An arginine on a beta strand of the target, flanked in sequence by hydrophobic residues and lying close to an aspartate, gives this site its character: its long side chain offers a binder both a positive charge and a surface to lean on. The target is a DUF4369 domain-containing protein from Spirosoma, possibly just one domain of it, and the binder is a 73-residue minibinder. All structures and verdicts here come from computed predictions of the interface, and no affinity has been measured.

Target sequence: MRVFVVTLMITLGFYNNLFAQPEITNIDSRSIVYDASLIQLIATPEKYHGKLVQVVGYLNLEFEGDAIYLHKEDFTHSLIKNAFWVDFSEKIKKEKKMSDYSKKYVIIIGLFDMNSKGHMSLFSGELKNIIRLDHWTSGR

Starting binder: MEKYRKKMEKAVRLLREFIRDNELAEDAEKLEIVPFPDEENGGVYAVAQLSETIIYYIYIDKNDEPFFGYKEQ

Here is the predicted structure of the unmutated complex.
Amino acid sequence: MRVFVVTLMITLGFYNNLFAQPEITNIDSRSIVYDASLIQLIATPEKYHGKLVQVVGYLNLEFEGDAIYLHKEDFTHSLIKNAFWVDFSEKIKKEKKMSDYSKKYVIIIGLFDMNSKGHMSLFSGELKNIIRLDHWTSGR
Amino acid sequence: MEKYRKKMEKAVRLLREFIRDNELAEDAEKLEIVPFPDEENGGVYAVAQLSETIIYYIYIDKNDEPFFGYKEQ
């Protein structure tokens, strides 16, 4: 039994060996999305690096500070090691009024890069080219 | 709800096709696939549990765009 996963080159150099996890560098509609918690991204980043991931978290959007946090309190108390830098696709920016999602719990899909830690290397990684952004209310 | 019925049927069909085409299960046609709506966002899910730890799913958003997902627990 096989999962549709494509082996790709390591994009950020020497943190993974040639036999490590493959990386998907482009996103299409049939690429598989790995459902993960932000805790899993913090604790086992190598498992998810270079993959499309779906996560739930608390989104804050501000000039040079777009990030998804494990919980609202992590944002409130500036616990940025419990947060990930976020970069939205042009499609999402055209489709959504982005201010509606700031300071809200959201579900997103993006490409996880464990080595891209945002401004001044303070975050625990980046979710790139986000292609899903929706509100998340309790009960899921 | 009846307004999501067609989209849920599509989600089940597309997920079964995805599982079949990628040979993810021995017999995709016998696989139980459970749909449910995401009424807040206007989309639908369908979920297939292949084992105690392996789940494949689809999310079809309000714009009819599918996302195929994998969850391990």

In the starting model, the binder's fourth strand pairs with a target strand, with binder F68 and Y70 making backbone hydrogen bonds to target V33 and D35. Binder D38, Y45 and Y59 gather around the arginine, target R132. Every mutation is in the binder, and each mutant is built from and compared with the current lead, initially the starting design.

Q: What happens with L24T in a loop and Y57L in the third strand?

A: The modelled interaction gets much weaker, and no reliable pose emerges. Binder Y57 rests on target D35 and hydrogen bonds to target Q54, whereas leucine is shorter and has no hydroxyl. That is a plausible cause, though L24, which has no steady target contact, may matter to the binder's own structure.

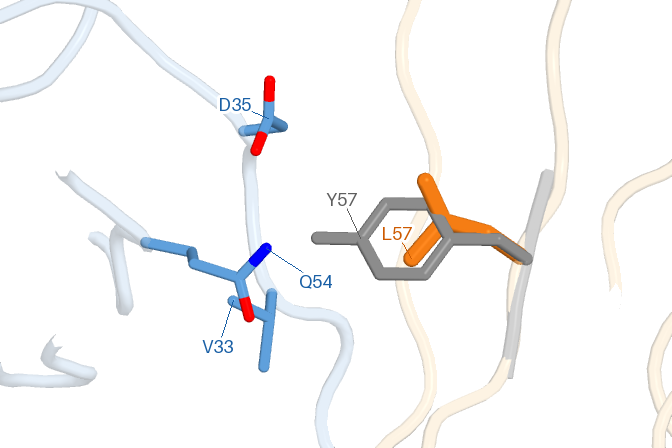
Y57L overlaid on the lead's pose near target V33, D35 and Q54, with the old side chain gray, the new one orange and target residues blue. Here and below, any dashes link polar atoms that lie close in one sampled model; a bond that most other predictions lack is treated as absent in the text.

Q: How does the loop mutation E23Y fare alongside Y59D in the third strand?

A: Far less well: the modelled interaction weakens, and the binder cannot be placed with confidence. Binder E23 has no steady partner, but Y59 lies against target R132. Aspartate complements arginine's charge, yet gives up the broad ring and may be repelled by target D134. Either mutation could be responsible.

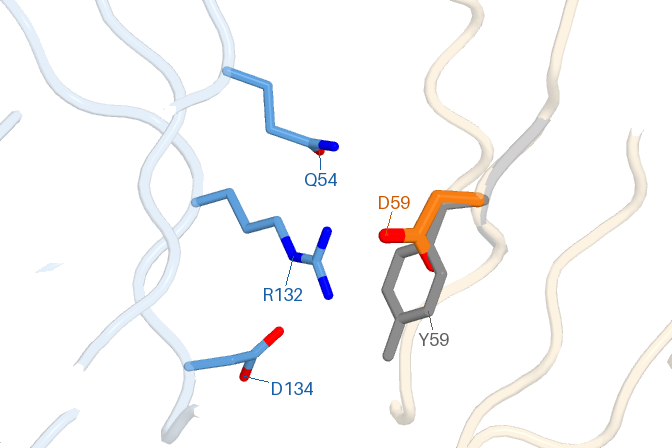
Y59D overlaid on the lead's pose, with target Q54, R132 and D134.

Q: What do P37R in the first strand and E40R in a nearby loop do?

A: They weaken the modelled interaction. The pose shifts, and binder position 37 has no lasting target contact before or after. R40 still lies against target H135 and T137 but loses the hydrogen bond that E40 makes to T137. Glutamate accepts hydrogen bonds while arginine donates them, so this spot may prefer an acceptor.

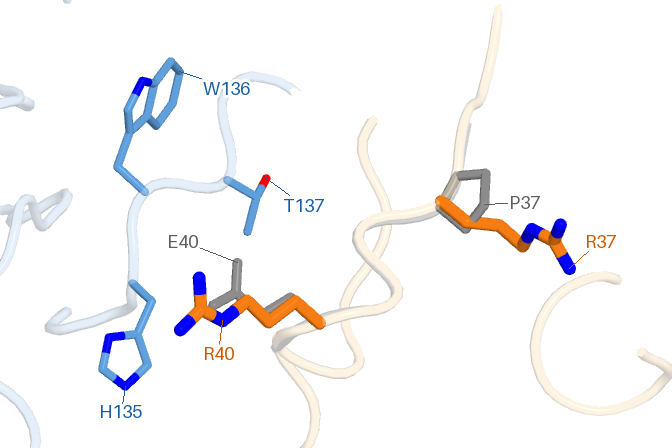
E40R and P37R near target H135, W136 and T137, with the earlier binder laid onto the mutant's pose.

Q: What if two glutamates become alanine, in E40A and E72A?

A: The modelled interaction gets weaker. Binder loop position 40 lets go of target H135 and T137, and position 72 on the fourth strand loses its salt bridge to target K47. In the shifted pose, binder N63 gains a hydrogen bond to target E95 while Y57 stops leaning on target D35. Alanine seems too short and nonpolar to replace the lost contacts, though their separate costs are unknown.

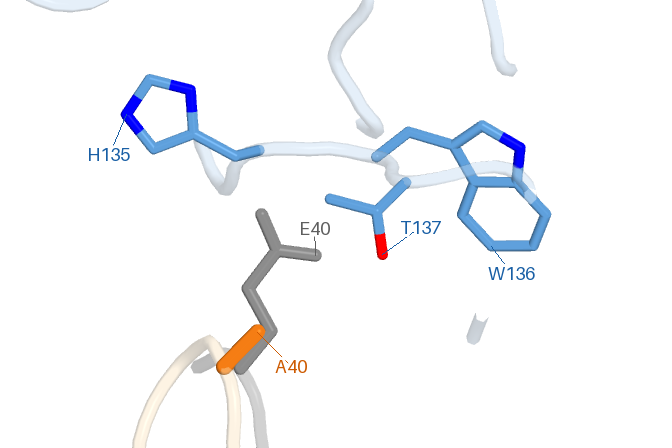
E40A beside target H135, W136 and T137.

Q: What follows from L24G and N41D, both in loops?

A: A large drop in the modelled interaction, with no trustworthy pose. Binder N41 touches target D134 and hydrogen bonds to the backbone of target H135. Aspartate keeps the shape but would put a negative charge beside D134 and lose the amide's ability to donate. Glycine at 24 could also loosen its loop.

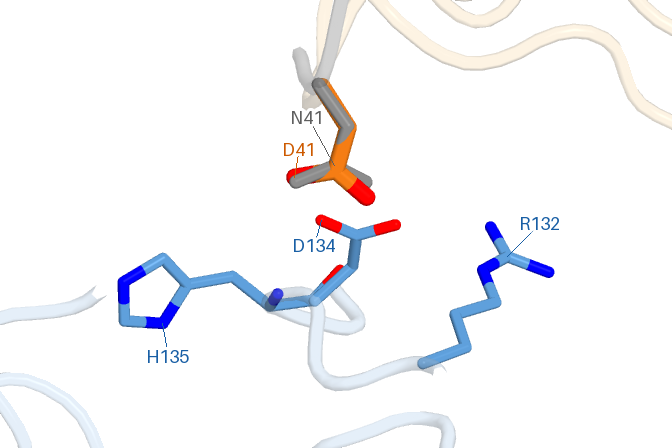
N41D overlaid on the lead's pose, with target R132, D134 and H135.

Q: How does F18Q in the first helix combine with E23Y?

A: The modelled interaction is much weaker, and the binder's placement becomes uncertain. Binder F18 sits against target I32, a hydrophobic pairing that polar glutamine would probably serve poorly. However, E23Y also appears in the much weaker Y59D mutant, so it remains a suspect.

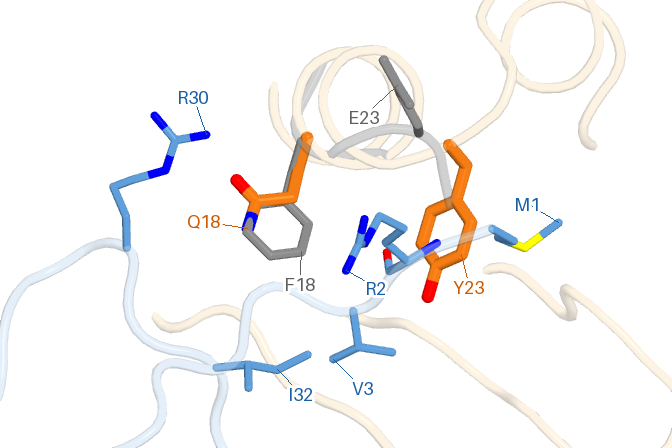
F18Q and E23Y overlaid on the lead's pose, with target residues including R30 and I32.

Q: What about D21E in the first helix with E23F in the loop after it?

A: This pair greatly weakens the modelled interaction and leaves no dependable pose. Neither original binder residue steadily touches the target, so the contacts do not explain it. An aromatic ring at 23 has now accompanied a large loss each time, suggesting that the loop accommodates one poorly.

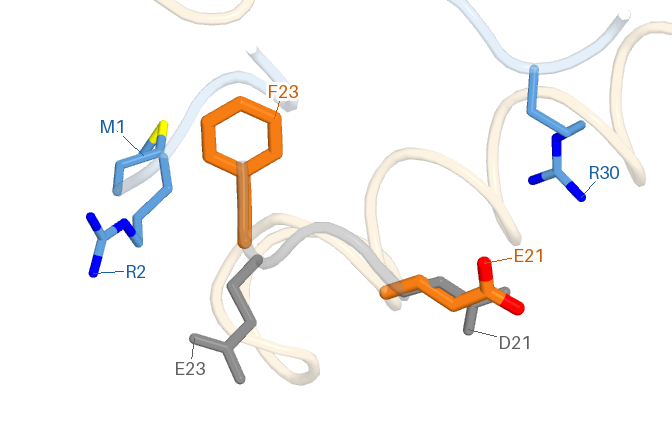
E23F and D21E overlaid on the lead's pose, with target M1, R2 and R30.

Q: What comes of E23G in that loop and G69I in the fourth strand?

A: The modelled interaction gets much stronger, and this mutant becomes the current lead, carrying both mutations forward. Binder G69 only grazes target I32 and V33, whereas I69 nestles against target V33 and D35. Isoleucine favors strands and plausibly fills space that glycine leaves empty. As the pose shifts, binder Y57 gains a hydrogen bond to target D35, and E72 loses its salt bridge to target K47. G23 has no steady target contact but may let the loop settle differently, so the credit belongs to the pair.

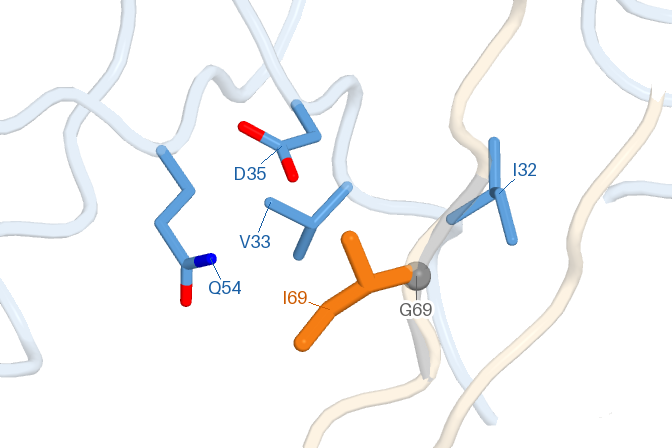
G69I near target I32, V33, D35 and Q54, with the earlier binder laid onto the mutant's pose.

Q: What happens when F18L and Y59M replace two aromatic rings?

A: The modelled interaction weakens sharply. Binder position 18 moves from target I32 to I27, while M59 still touches target R132. The pose shifts, and binder D38 loses its salt bridge to R132, N41 its hydrogen bond to the target H135 backbone, and F68 its contact with target R30. The flat tyrosine may help organize the arginine's surroundings in a way that flexible methionine cannot, though F18L may contribute.

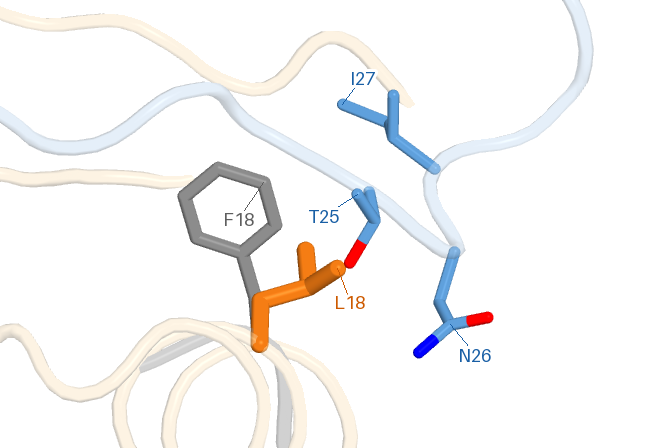
F18L near target T25, N26 and I27, with the earlier binder laid onto the mutant's pose.

Q: How do the larger side chains of E40W in a loop and F67Y in the fourth strand fare?

A: They give a weaker modelled interaction. Binder W40 covers target H135 and T137 but loses the hydrogen bond to T137, as arginine and alanine did. In a shifted pose, binder Y67 keeps target I109 and I131 and hydrogen bonds to the I131 backbone, yet loses touch with target R132. The added bulk and new bond apparently do not repay the losses.

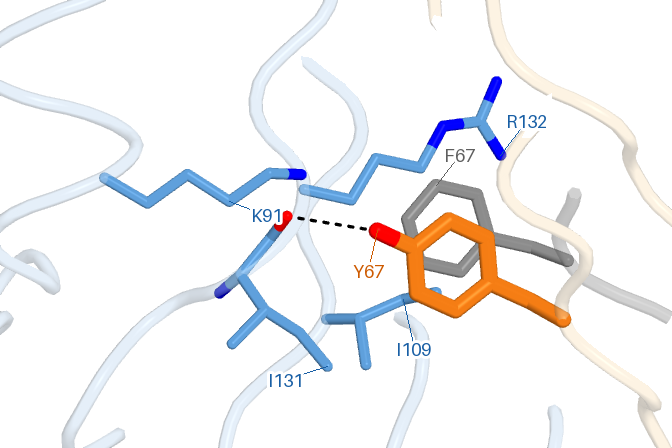
F67Y among target K91, I109, I131 and R132.

Q: What is the effect of D38G in the first strand with Y45E in the second?

A: The modelled interaction falls steeply, and no convincing pose is found. Binder D38 forms a salt bridge with target R132, and Y45 hydrogen bonds to the same arginine. Removing D38 would ease its like-charge encounter with target D134, but the new glutamate apparently cannot replace the original arrangement. Glycine may also destabilize the strand.

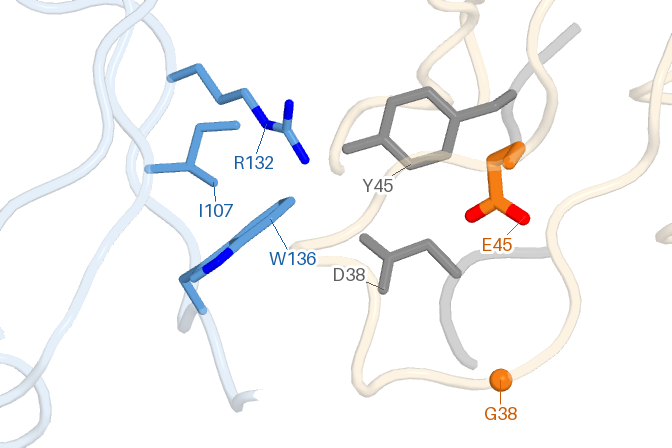
Y45E and D38G overlaid on the lead's pose, with target I107, R132 and W136.

Q: Where do F18D in the first helix and E26A in a loop leave the design?

A: With a far weaker modelled interaction and an unresolved pose. Binder E26 has no steady target contact, while F18 meets target I32. Aspartate puts a charge where a hydrophobic ring sat. With glutamine and leucine also appearing in much weaker mutants, the position seems to prefer a large nonpolar group, although it is never changed alone.

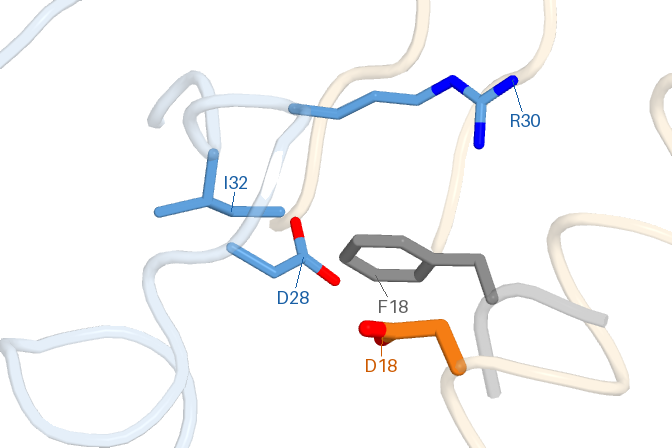
F18D overlaid on the lead's pose, with target D28, R30 and I32.

Q: What results from Y57F in the third strand and K71M in the fourth?

A: The modelled interaction becomes much weaker, and the pose cannot be trusted. Binder Y57 hydrogen bonds to target D35 and Q54 through the hydroxyl that phenylalanine lacks. Binder K71 lies against D35, and methionine removes its positive charge. Both mutations take polar company away from the target's aspartate, a likely reason for the loss.

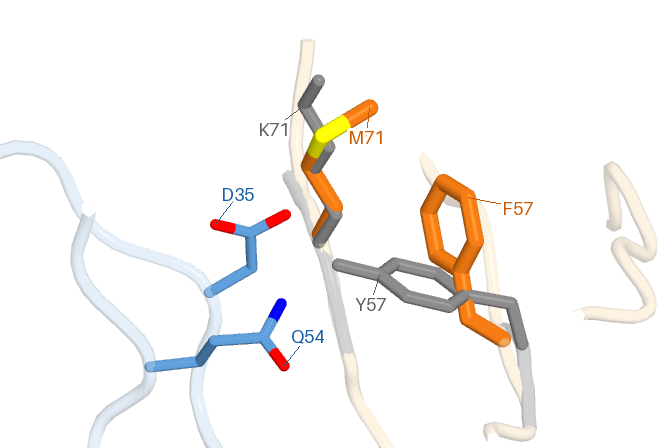
Y57F and K71M overlaid on the lead's pose, with target D35 and Q54.

Q: How does N41L in a loop work with F67H in the fourth strand?

A: Together they make the modelled interaction weaker. Binder L41 still touches target D134 but cannot hydrogen bond to the target H135 backbone. Binder H67 keeps target I109 and I131 but no longer reaches R132. Elsewhere, binder D38 and Y45 lose their bonds to R132 and Y56 leaves target I32, while E65 gains contact with target K91. The loosening around the arginine plausibly outweighs that gain.

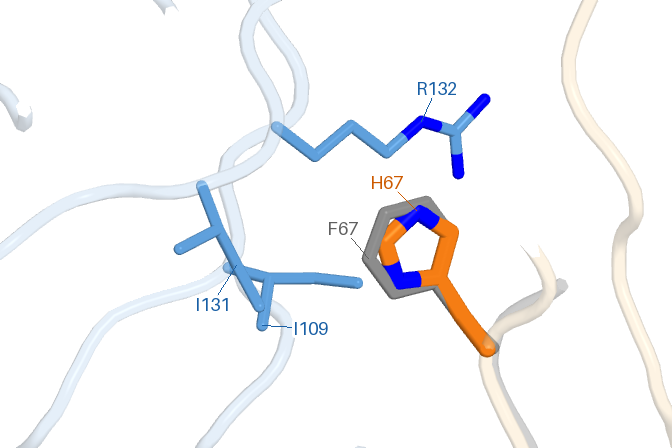
F67H beside target I109, I131 and R132.

Q: What do the loop mutations L24S and N63K bring?

A: A much weaker modelled interaction, in a different pose. Binder N63 hydrogen bonds to target E95, but K63 finds no steady partner, despite a charge that might suit glutamate. Position 24 has no lasting target contact in either model, so any effect of serine is probably indirect.

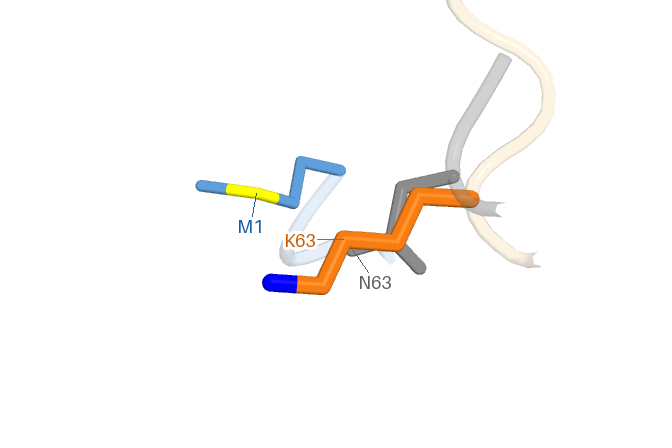
N63K with target M1, the earlier binder laid onto the mutant's pose.

Q: What happens with L24Q in a loop and Y59H in the third strand?

A: The modelled interaction drops greatly, leaving the binder without a well-defined placement. Histidine offers a smaller, more polar ring than binder Y59 presents to target R132. Aspartate and methionine at 59 also accompany large losses, but so does every replacement of binder L24, so the cause stays ambiguous.

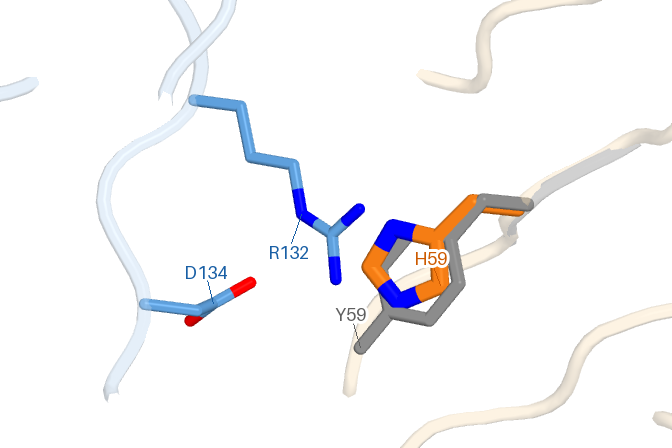
Y59H overlaid on the lead's pose, with target R132 and D134.

Q: What comes of Y56M in the third strand and E65A in the fourth?

A: The modelled interaction gets stronger, and both mutations pass into the current lead. Binder M56 keeps the contact with target I32, and position 65 only brushes target K91 before and after. The pose shifts, binder D61 gains a salt bridge with K91, and F68 leaves target R30. Flexible methionine may ease that adjustment, or removing E65 may free the lysine for D61; the pair does not distinguish these ideas.

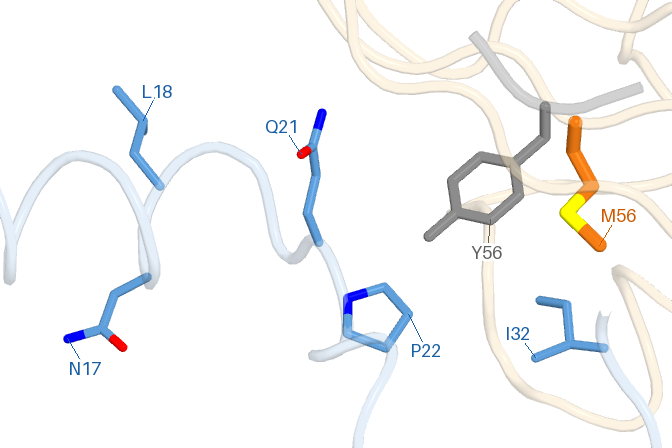
Y56M with target N17, L18, Q21, P22 and I32.

Q: How do I69N and E72Q, both in the fourth strand, fare?

A: They leave the modelled interaction far weaker, with no credible pose. Binder E72 scarcely reaches target K47, while I69 fits against target V33 and D35. Asparagine is polar and less suited to a strand, making it the likelier cause. As with glycine, position 69 seems to miss a branched hydrophobic side chain.

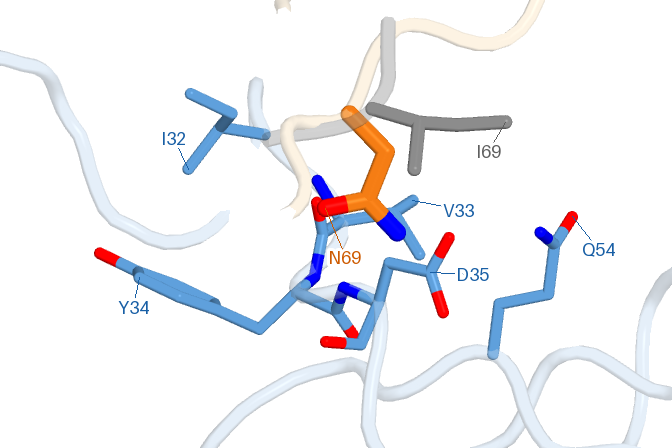
I69N overlaid on the lead's pose, with target I32, V33, Y34, D35 and Q54.

Q: What is the result of F67N and E72I on that same strand?

A: The modelled interaction weakens severely, and no pose is predicted with confidence. Binder F67 spans target I109, I131 and R132, a surface that small, polar asparagine would cover poorly. Tyrosine and histidine, which keep a ring, accompany smaller losses. E72 only skims target K47, though its replacement may still contribute.

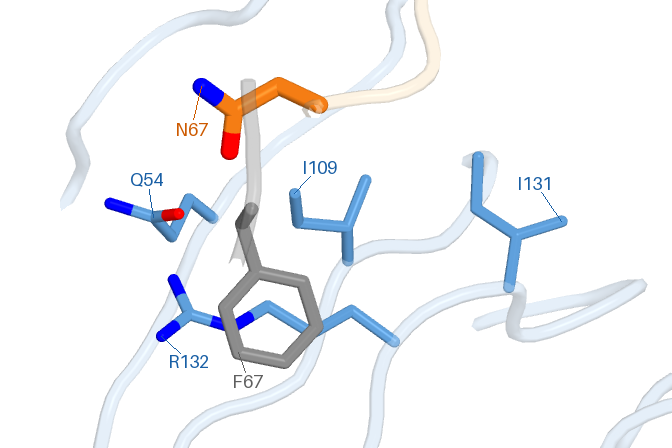
F67N overlaid on the lead's pose, with target Q54, I109, I131 and R132.

The best design overall carries E23G, Y56M, E65A and G69I. Its modelled interaction is much stronger than the starting design's, and its interface is predicted with confidence.

Final binder: MEKYRKKMEKAVRLLREFIRDNGLAEDAEKLEIVPFPDEENGGVYAVAQLSETIIMYIYIDKNDAPFFIYKEQ

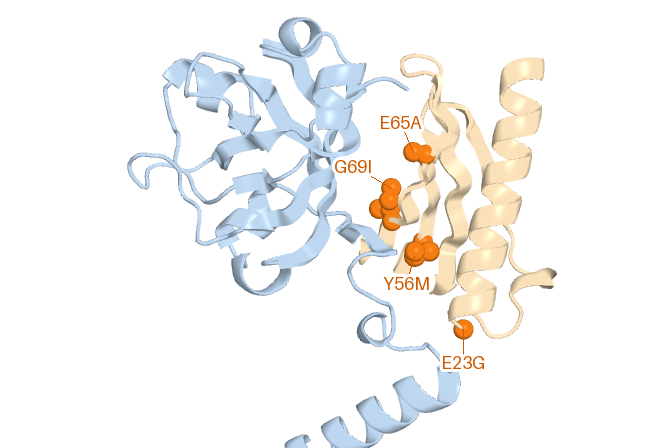
The whole final complex, with the target pale blue, the binder pale orange and side chains that differ from the start shown as orange spheres.

Because the mutations come in pairs, preferences at single positions remain inferences. The predictions favor a binder strand that pairs with the backbone of target V33 and D35 through F68 and Y70, with a branched hydrophobic residue at 69 and phenylalanine at 67 covering target I109 and I131. Target D35 and Q54 appear to want the hydroxyl of binder Y57, with K71 beside the aspartate.

Around target R132, the models favor an acid at binder position 38 and tyrosines at 45 and 59. Nearby, binder N41 and E40 supply hydrogen bonds to the target H135 backbone and T137. Binder D61 and N63 provide polar partners for target K91 and E95, while the salt bridge to target K47 seems dispensable. Hydrophobic residues suit the remaining surface: in the final model, binder M56 meets target I32, F18 meets target I27, and L24 reaches target P22 and I27.

The predictions argue against aromatic rings at binder position 23, smaller or polar replacements for F18, L24, F67 and I69, an acid at 41 beside target D134, and changes that remove the polar partners of target D35 or R132.